# Designing a minibinder against an OmpR family response regulator

The target is a DNA-binding response regulator of the OmpR family from Anaerospora hongkongensis.

Target sequence: MRILLAEEDSRQGNLIKDNLEKAAIPVDWVVSEDLALEYACHVSYDVIILNELLSAKPGNSISERLRKRGYQGAVLILTPDDADENKMFGSNTGADDYVAKSRVAELPDKLRALSKRRKARFAAEILQIGNVIFNCFTHCIRQGEREIQLTAREFQLLEQLMRSPGRVVARDDILAQVWGNAISSNNLDAYVRLLRKKLRGLNNAVSILTVRGIGYRLEVQDVCQNP

Starting binder: GPSPEEQELMREADQEFKSILRRILFVLEEMTDNAEKLARYKEILADARRLLRDQGQYLEADDVELLKTQIAFLEEQIAKLEQ

Here is the predicted structure of the unmutated complex.
Amino acid sequence: MRILLAEEDSRQGNLIKDNLEKAAIPVDWVVSEDLALEYACHVSYDVIILNELLSAKPGNSISERLRKRGYQGAVLILTPDDADENKMFGSNTGADDYVAKSRVAELPDKLRALSKRRKARFAAEILQIGNVIFNCFTHCIRQGEREIQLTAREFQLLEQLMRSPGRVVARDDILAQVWGNAISSNNLDAYVRLLRKKLRGLNNAVSILTVRGIGYRLEVQDVCQNP
Amino acid sequence: GPSPEEQELMREADQEFKSILRRILFVLEEMTDNAEKLARYKEILADARRLLRDQGQYLEADDVELLKTQIAFLEEQIAKLEQ
Repeated sequence: MRILLAEEDSRQGNLIKDNLEKAAIPVDWVVSEDLALEYACHVSYDVIILNELLSAKPGNSISERLRKRGYQGAVLILTPDDADENKMFGSNTGADDYVAKSRVAELPDKLRALSKRRKARFAAEILQIGNVIFNCFTHCIRQGEREIQLTAREFQLLEQLMRSPGRVVARDDILAQVWGNAISSNNLDAYVRLLRKKLRGLNNAVSILTVRGIGYRLEVQDVCQNP
Repeated sequence: GPSPEEQELMREADQEFKSILRRILFVLEEMTDNAEKLARYKEILADARRLLRDQGQYLEADDVELLKTQIAFLEEQIAKLEQ
């Protein structure tokens, strides 16, 4: 487990570093958020610990800047001791968890839980098959610079096929899982047709094939072909 | 291959076909009032029949078959709602 601490206060930074090292958790410590962004470009951290509240505006938080630079780990924010935790969770900081500065003894257990929870959440929310990235949060599919947006329902349909790429998923299973059997096989065919037309926007890197009399299967092409 | 004029007609038919499918699916998933559903299905059916009659030659063969099944579905739903 690799931890990055962005803390400008040397006393607080030493306290946190000592607590984590006593728990056998090595930590890299930088004194600014700009250095944290730079380090996160070169090292794959599991959790970045930040001191929130100083300069971030909505839509430009340090967590959002980290995500734009490719950081996929968790963000934990150190809060003032009198902070309202419900208000902090409701803010647009993009944080995965919060710890009050007076409760640094809780950090080792929080970091282990957060790292485990973040890995499970990441695996369930972003999938990659070959060079195609499927974002379950935004319902976007990206291959290189090509990107398409799906509706929630279109993404749910695709998700049924993505569980086992190349395996056939029966029509009845798709109908039950996505619609609870509220629509007919004819309506499913209409959804599949619309989804196929959208997938053409990825230059057929992702295709849905009909297996006559059975159902549909997902095919992801071009995993071995370089541009 | 198709001329530039035929390519434009194929594009126009494809856009109308996609519109018809999206409108059907919206009624199925989002609308709850039966009088409103009935009125909407009747509008979509008229448009679907017109597409098949007037522009069907510009659609892909699989899309023509799907359009026919969707017309049959609309006819069935309208009949149910008029009872």

Every structure and binding outcome here comes from computation rather than experiment.

## Round 1

Assuming the binder acquires R to K at position 22 and E to K at position 29, the complex is predicted to be far less stable. In the starting binder's first helix, R22 rests against target L194, while E29 forms a salt bridge with target R153 and hydrogen bonds to W179 and Y191. The mutant cannot be placed reliably. Position 22 keeps its charge, so repulsion between the new K29 and target R153 is a plausible cause, though neither mutation is tested alone.

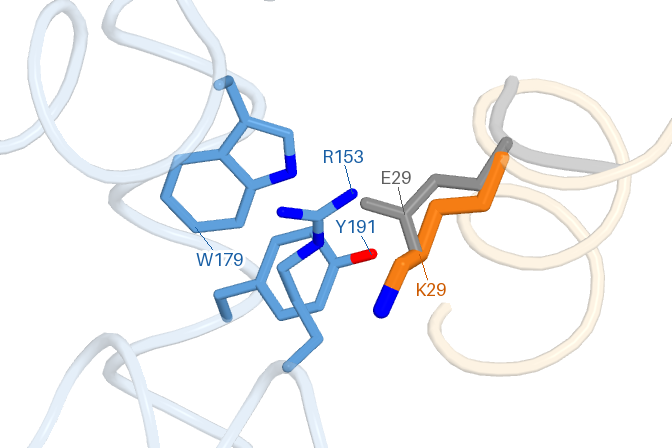
E to K at position 29, overlaid on the earlier pose, with the old side chain gray, the new one orange, and target R153, W179 and Y191 blue. In every panel, a dashed line is a polar contact in that particular model; only those that persist from model to model count as bonds in the text.

## Round 2

For L to K at position 66 and T to A at position 69, predicted binding is far lower. In the binder's third helix, L66 lies against target R193, and T69 only grazes target N186. No dependable binding mode emerges afterward, possibly because lysine brings positive charge next to an arginine.

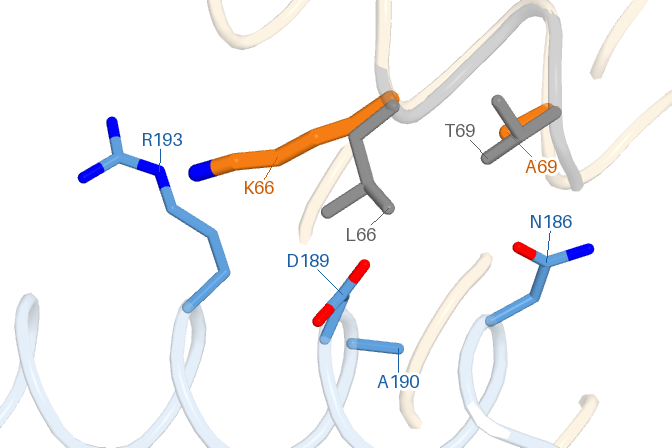
L to K at position 66 and T to A at position 69, overlaid on the earlier pose near target N186, D189, A190 and R193.

## Round 3

The predicted effect of E to Y at position 29 and F to M at position 73 is strongly unfavorable. Binder F73, in helix 3, makes only glancing contact with target N187, whereas E29 pairs with target R153 through a charge that tyrosine lacks. Losing that pairing may matter, but the mutant's placement is too uncertain to tell.

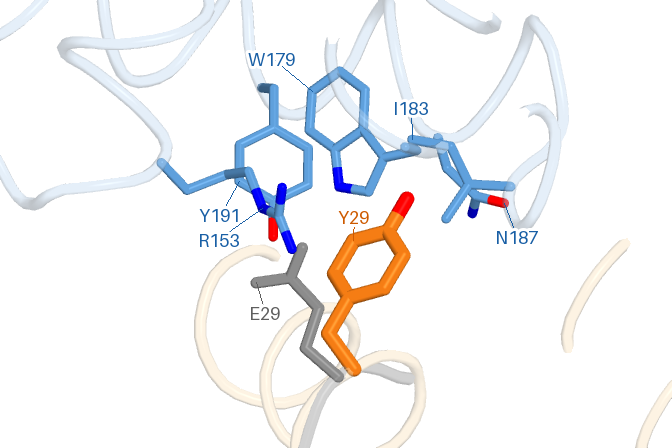
E to Y at position 29, overlaid on the earlier pose near target R153, W179 and Y191.

## Round 4

With K to R at position 18 and E to K at position 60, the complex is expected to be much less stable. Binder K18, in helix 1, contacts target L194 and K197, and the binder's loop residue E60 forms salt bridges with target R193 and R200. The mutant has no convincing placement, perhaps because K60 repels those arginines. The starting design remains the current lead.

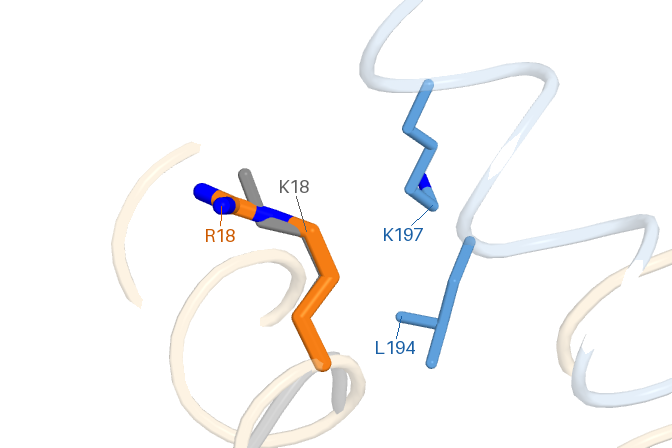
K to R at position 18, overlaid on the earlier pose near target L194 and K197.

## Round 5

For D to E at position 14 and L to F at position 66, predicted binding is higher. In binder helix 1, the longer E14 keeps the salt bridge to target K197, packs against it, and also reaches R200. Where leucine touched only target R193, the F66 ring spreads across D189, A190 and R193.

Elsewhere, binder Q70 gains a hydrogen bond to target N186, binder L21 loses contact with target A190, and binder E60 loses its bridge to target R193. Added reach, broader packing or both may explain the gain. Both mutations carry forward into the current lead.

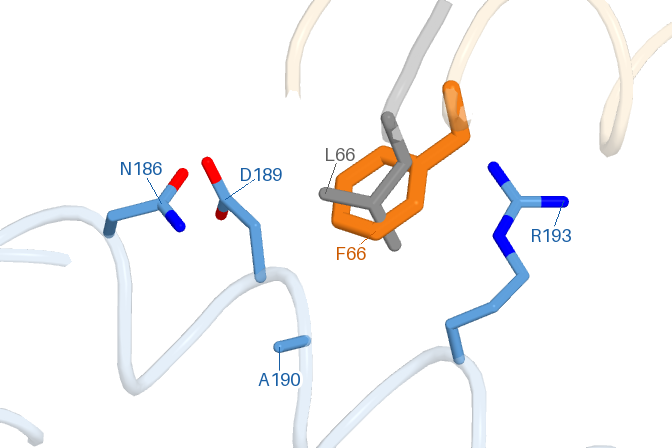
L to F at position 66, beside target N186, D189, A190 and R193.

## Round 6

The computed effect of L to F at position 28 and E to W at position 29 is unfavorable. In binder helix 1, F28 adds target I183 and S184 to leucine's contact with N187. Binder W29 lies against target W179, A182 and I183, but glutamate's hydrogen bonds to W179 and Y191 disappear. The extra aromatic packing apparently fails to repay the lost polar contacts.

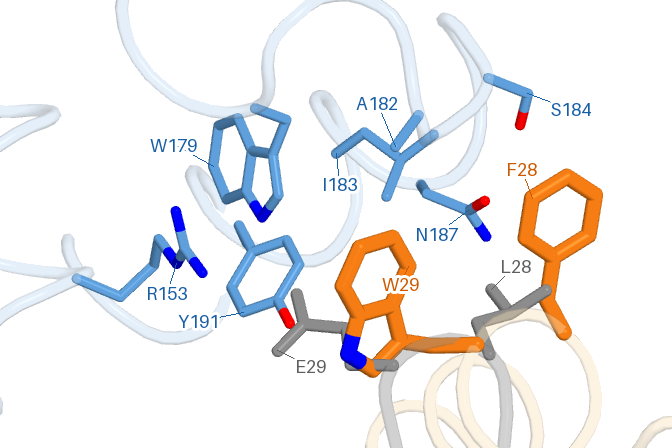
L to F at position 28 and E to W at position 29, near target W179, I183, N187 and Y191.

## Round 7

Assuming the binder acquires F to A at position 26 and L to S at position 28, the modelled complex is more stable. Position 26 has no consistent target contact before or after. Binder S28 replaces leucine's packing against target N187 with a hydrogen bond, and a small hydroxyl plausibly suits that amide better. An indirect contribution from alanine remains possible. Both mutations join the current lead.

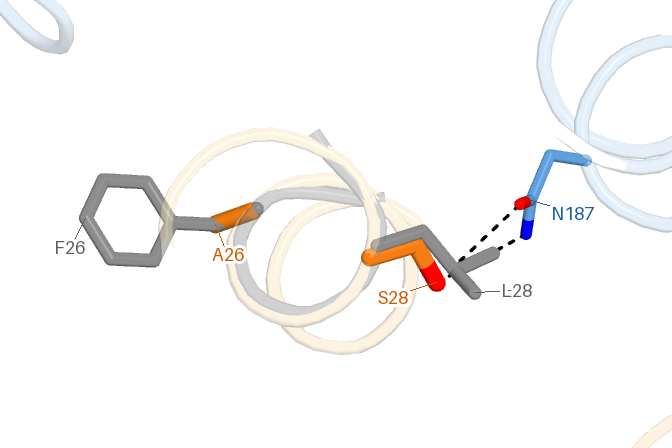
F to A at position 26 and L to S at position 28, with target N187 and the old binder overlaid on the new pose.

## Round 8

For Y to N at position 58 and F to Y at position 73, predicted binding is about steady. Binder position 58, in helix 2, makes no lasting target contact either way. Both rings at position 73 rest against target N186, so the hydroxyl seems to add little. Neither mutation is kept.

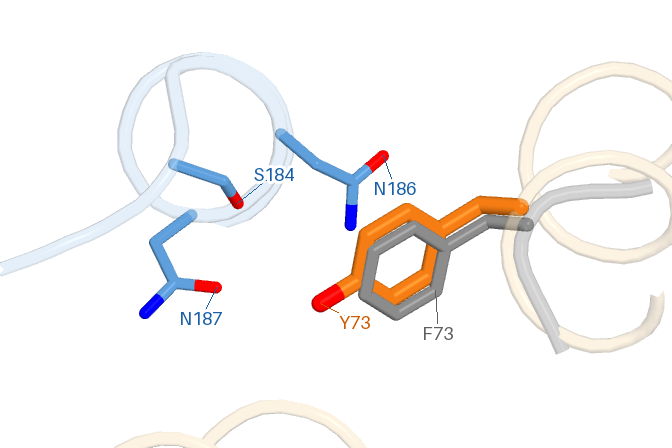
F to Y at position 73, near target S184, N186 and N187.

## Round 9

The predicted effect of E to W at position 30 and F to Y at position 73 is essentially null. In binder helix 1, W30 leans on target R69, as glutamate did. Binder Y73 now hydrogen bonds to target N187, while binder E29 stops packing against target Y191. These changes may offset each other, and the current lead stands.

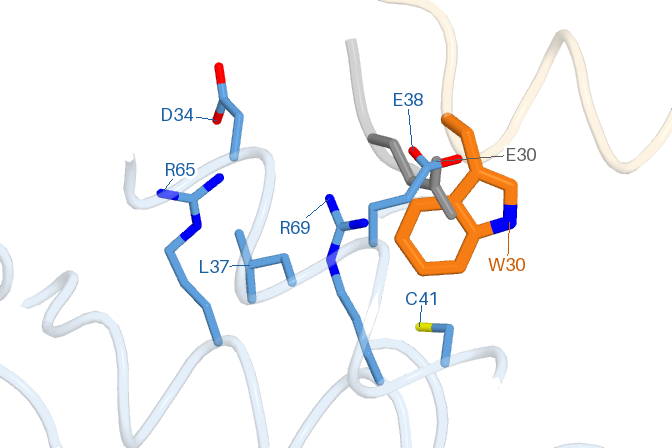
E to W at position 30, near target L37, E38, R65 and R69.

## Round 10

With E to D at position 14 and F to L at position 17, the complex is expected to be about as stable as before. Binder D14 keeps the bridge to target K197 but loses R200. Binder F17 covers target R193 and K197, whereas leucine merely brushes K197. The contacts do not explain why these losses cost so little. Neither mutation is adopted.

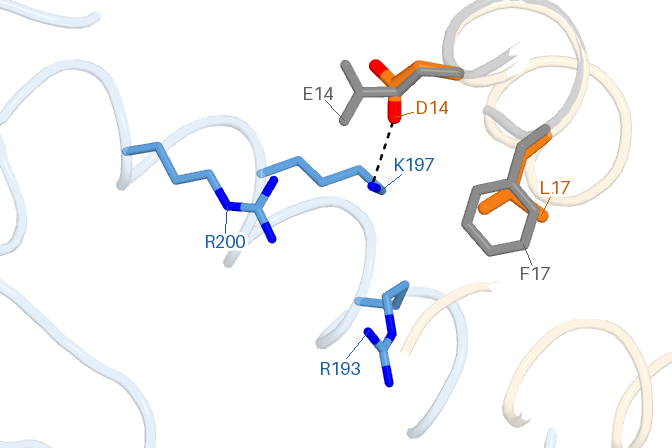
E to D at position 14 and F to L at position 17, beside target R193, K197 and R200.

## Round 11

For E to N at position 30 and D to E at position 62, computed binding is roughly unchanged. Binder position 30 loses its contact with target R69. In binder helix 3, the longer E62 turns a marginal contact with target R193 into a salt bridge. Gain and loss may cancel, or both may be minor. The current lead stays.

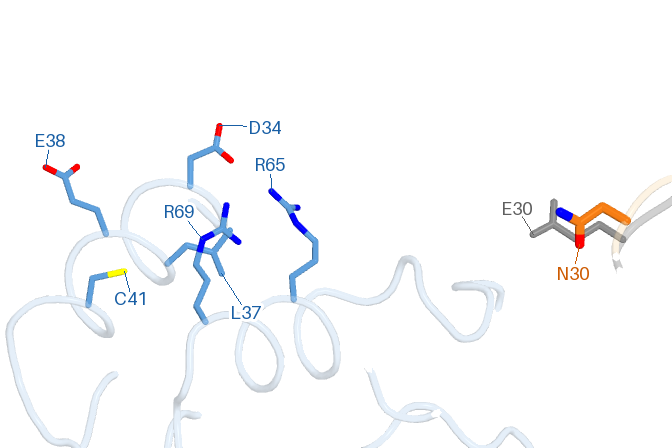
E to N at position 30, near target L37, E38, R65 and R69.

## Round 12

The predicted effect of F to E at position 66 and Q to N at position 70 is strongly unfavorable. The current lead uses F66 to cover target D189, A190 and R193, and Q70 to hydrogen bond to target N186. The mutant's binding mode is unresolved. Glutamate gives up the ring and may repel D189, while the shorter asparagine may not reach N186.

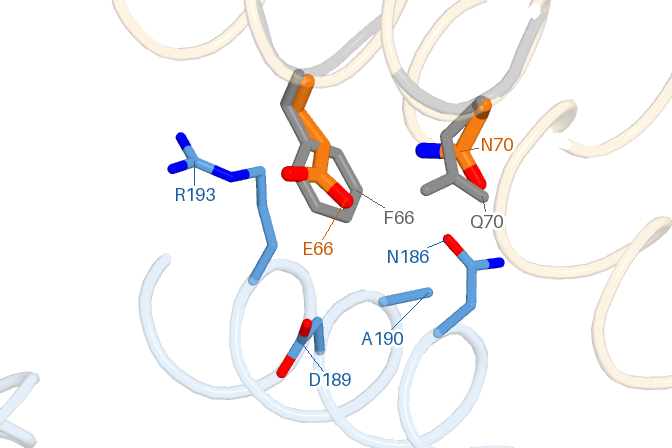
F to E at position 66 and Q to N at position 70, overlaid on the earlier pose near target N186, D189, A190 and R193.

## Round 13

Assuming the binder acquires L to W at position 21 and E to W at position 29, the complex is predicted to be far less stable. Binder L21, in helix 1, sits against target R193 and L194. In the current lead, E29 forms salt bridges with target R69 and R153 and hydrogen bonds to Y191. The mutant cannot be positioned with confidence. Tryptophan may crowd position 21, and it cannot supply the charge at position 29.

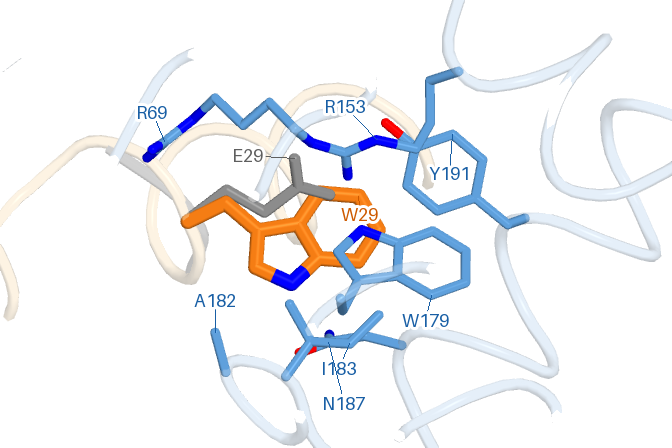
E to W at position 29, overlaid on the earlier pose near target R69, R153, W179 and Y191.

## Round 14

For S to N at position 28 and D to L at position 63, predicted binding is much lower. Binder S28 hydrogen bonds to target N187, and D63, in binder helix 3, bridges target R193 and K197. No trustworthy arrangement is found for the mutant. Leucine cannot form either salt bridge, a likely cost, although the larger asparagine may also fit poorly.

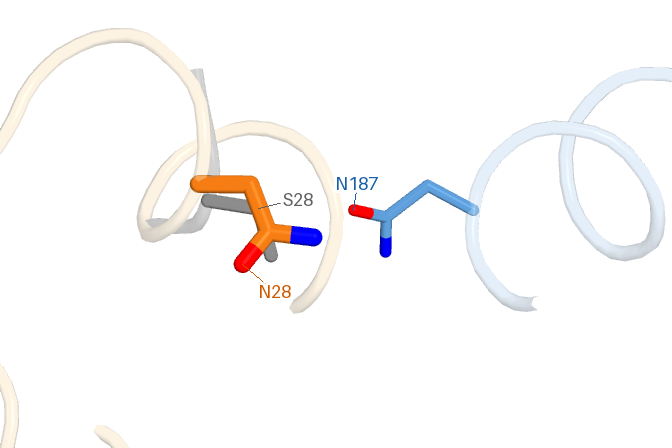
S to N at position 28, overlaid on the earlier pose beside target N187.

## Round 15

The computed effect of L to I at position 21 and E to Y at position 29 is strongly unfavorable. Binder I21 keeps target L194 but trades R193 for A190. Binder Y29 rests on target W179 and I183, without glutamate's links to R69, R153 and Y191. Binder D62 gains a backbone hydrogen bond with target R193, apparently too little to compensate. Neither mutation is kept.

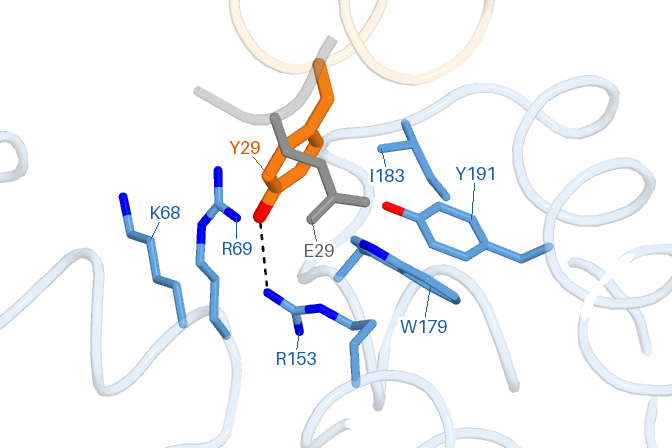
E to Y at position 29, near target R69, R153, W179, I183 and Y191.

## What the predictions favor

The best design comes from round 7 and is predicted to bind far better than the start. It carries D to E at position 14, F to A at position 26, L to S at position 28 and L to F at position 66.

Final binder: GPSPEEQELMREAEQEFKSILRRILAVSEEMTDNAEKLARYKEILADARRLLRDQGQYLEADDVEFLKTQIAFLEEQIAKLEQ

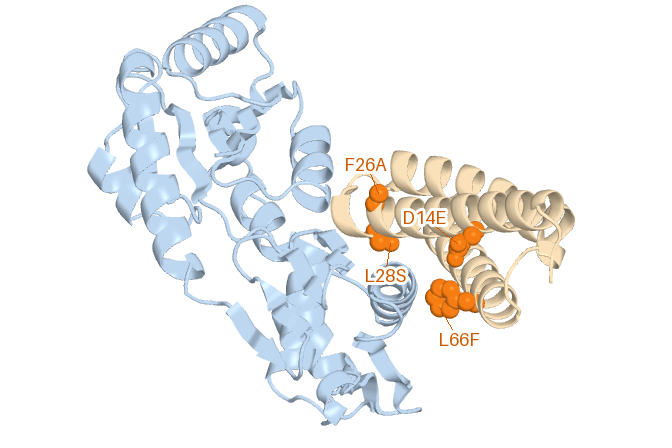
The final complex, with the target pale blue, the binder pale orange and the mutated side chains as orange spheres.

The predictions favor acidic binder residues facing the target's basic ones: E14, E60 and D63 around target R193, K197 and R200, and E29 beside target R69 and R153. Between these sites they favor hydrophobic packing, with binder L21, L25 and an aromatic F66 along the target helix from N187 to L194. Nearby, the best design uses polar S28 and Q70 to hydrogen bond to target N187 and N186. Binder positions 14, 17, 30, 58, 62 and 73 tolerate at least some substitution.

Because mutations always come in pairs, these preferences are inferences. The predictions argue against lysine at binder positions 29, 60 and 66, glutamate at 66, tryptophan at 21 and removing the acid at 63. Most consistently, they favor keeping glutamate at position 29, since every variant that replaces it fares worse.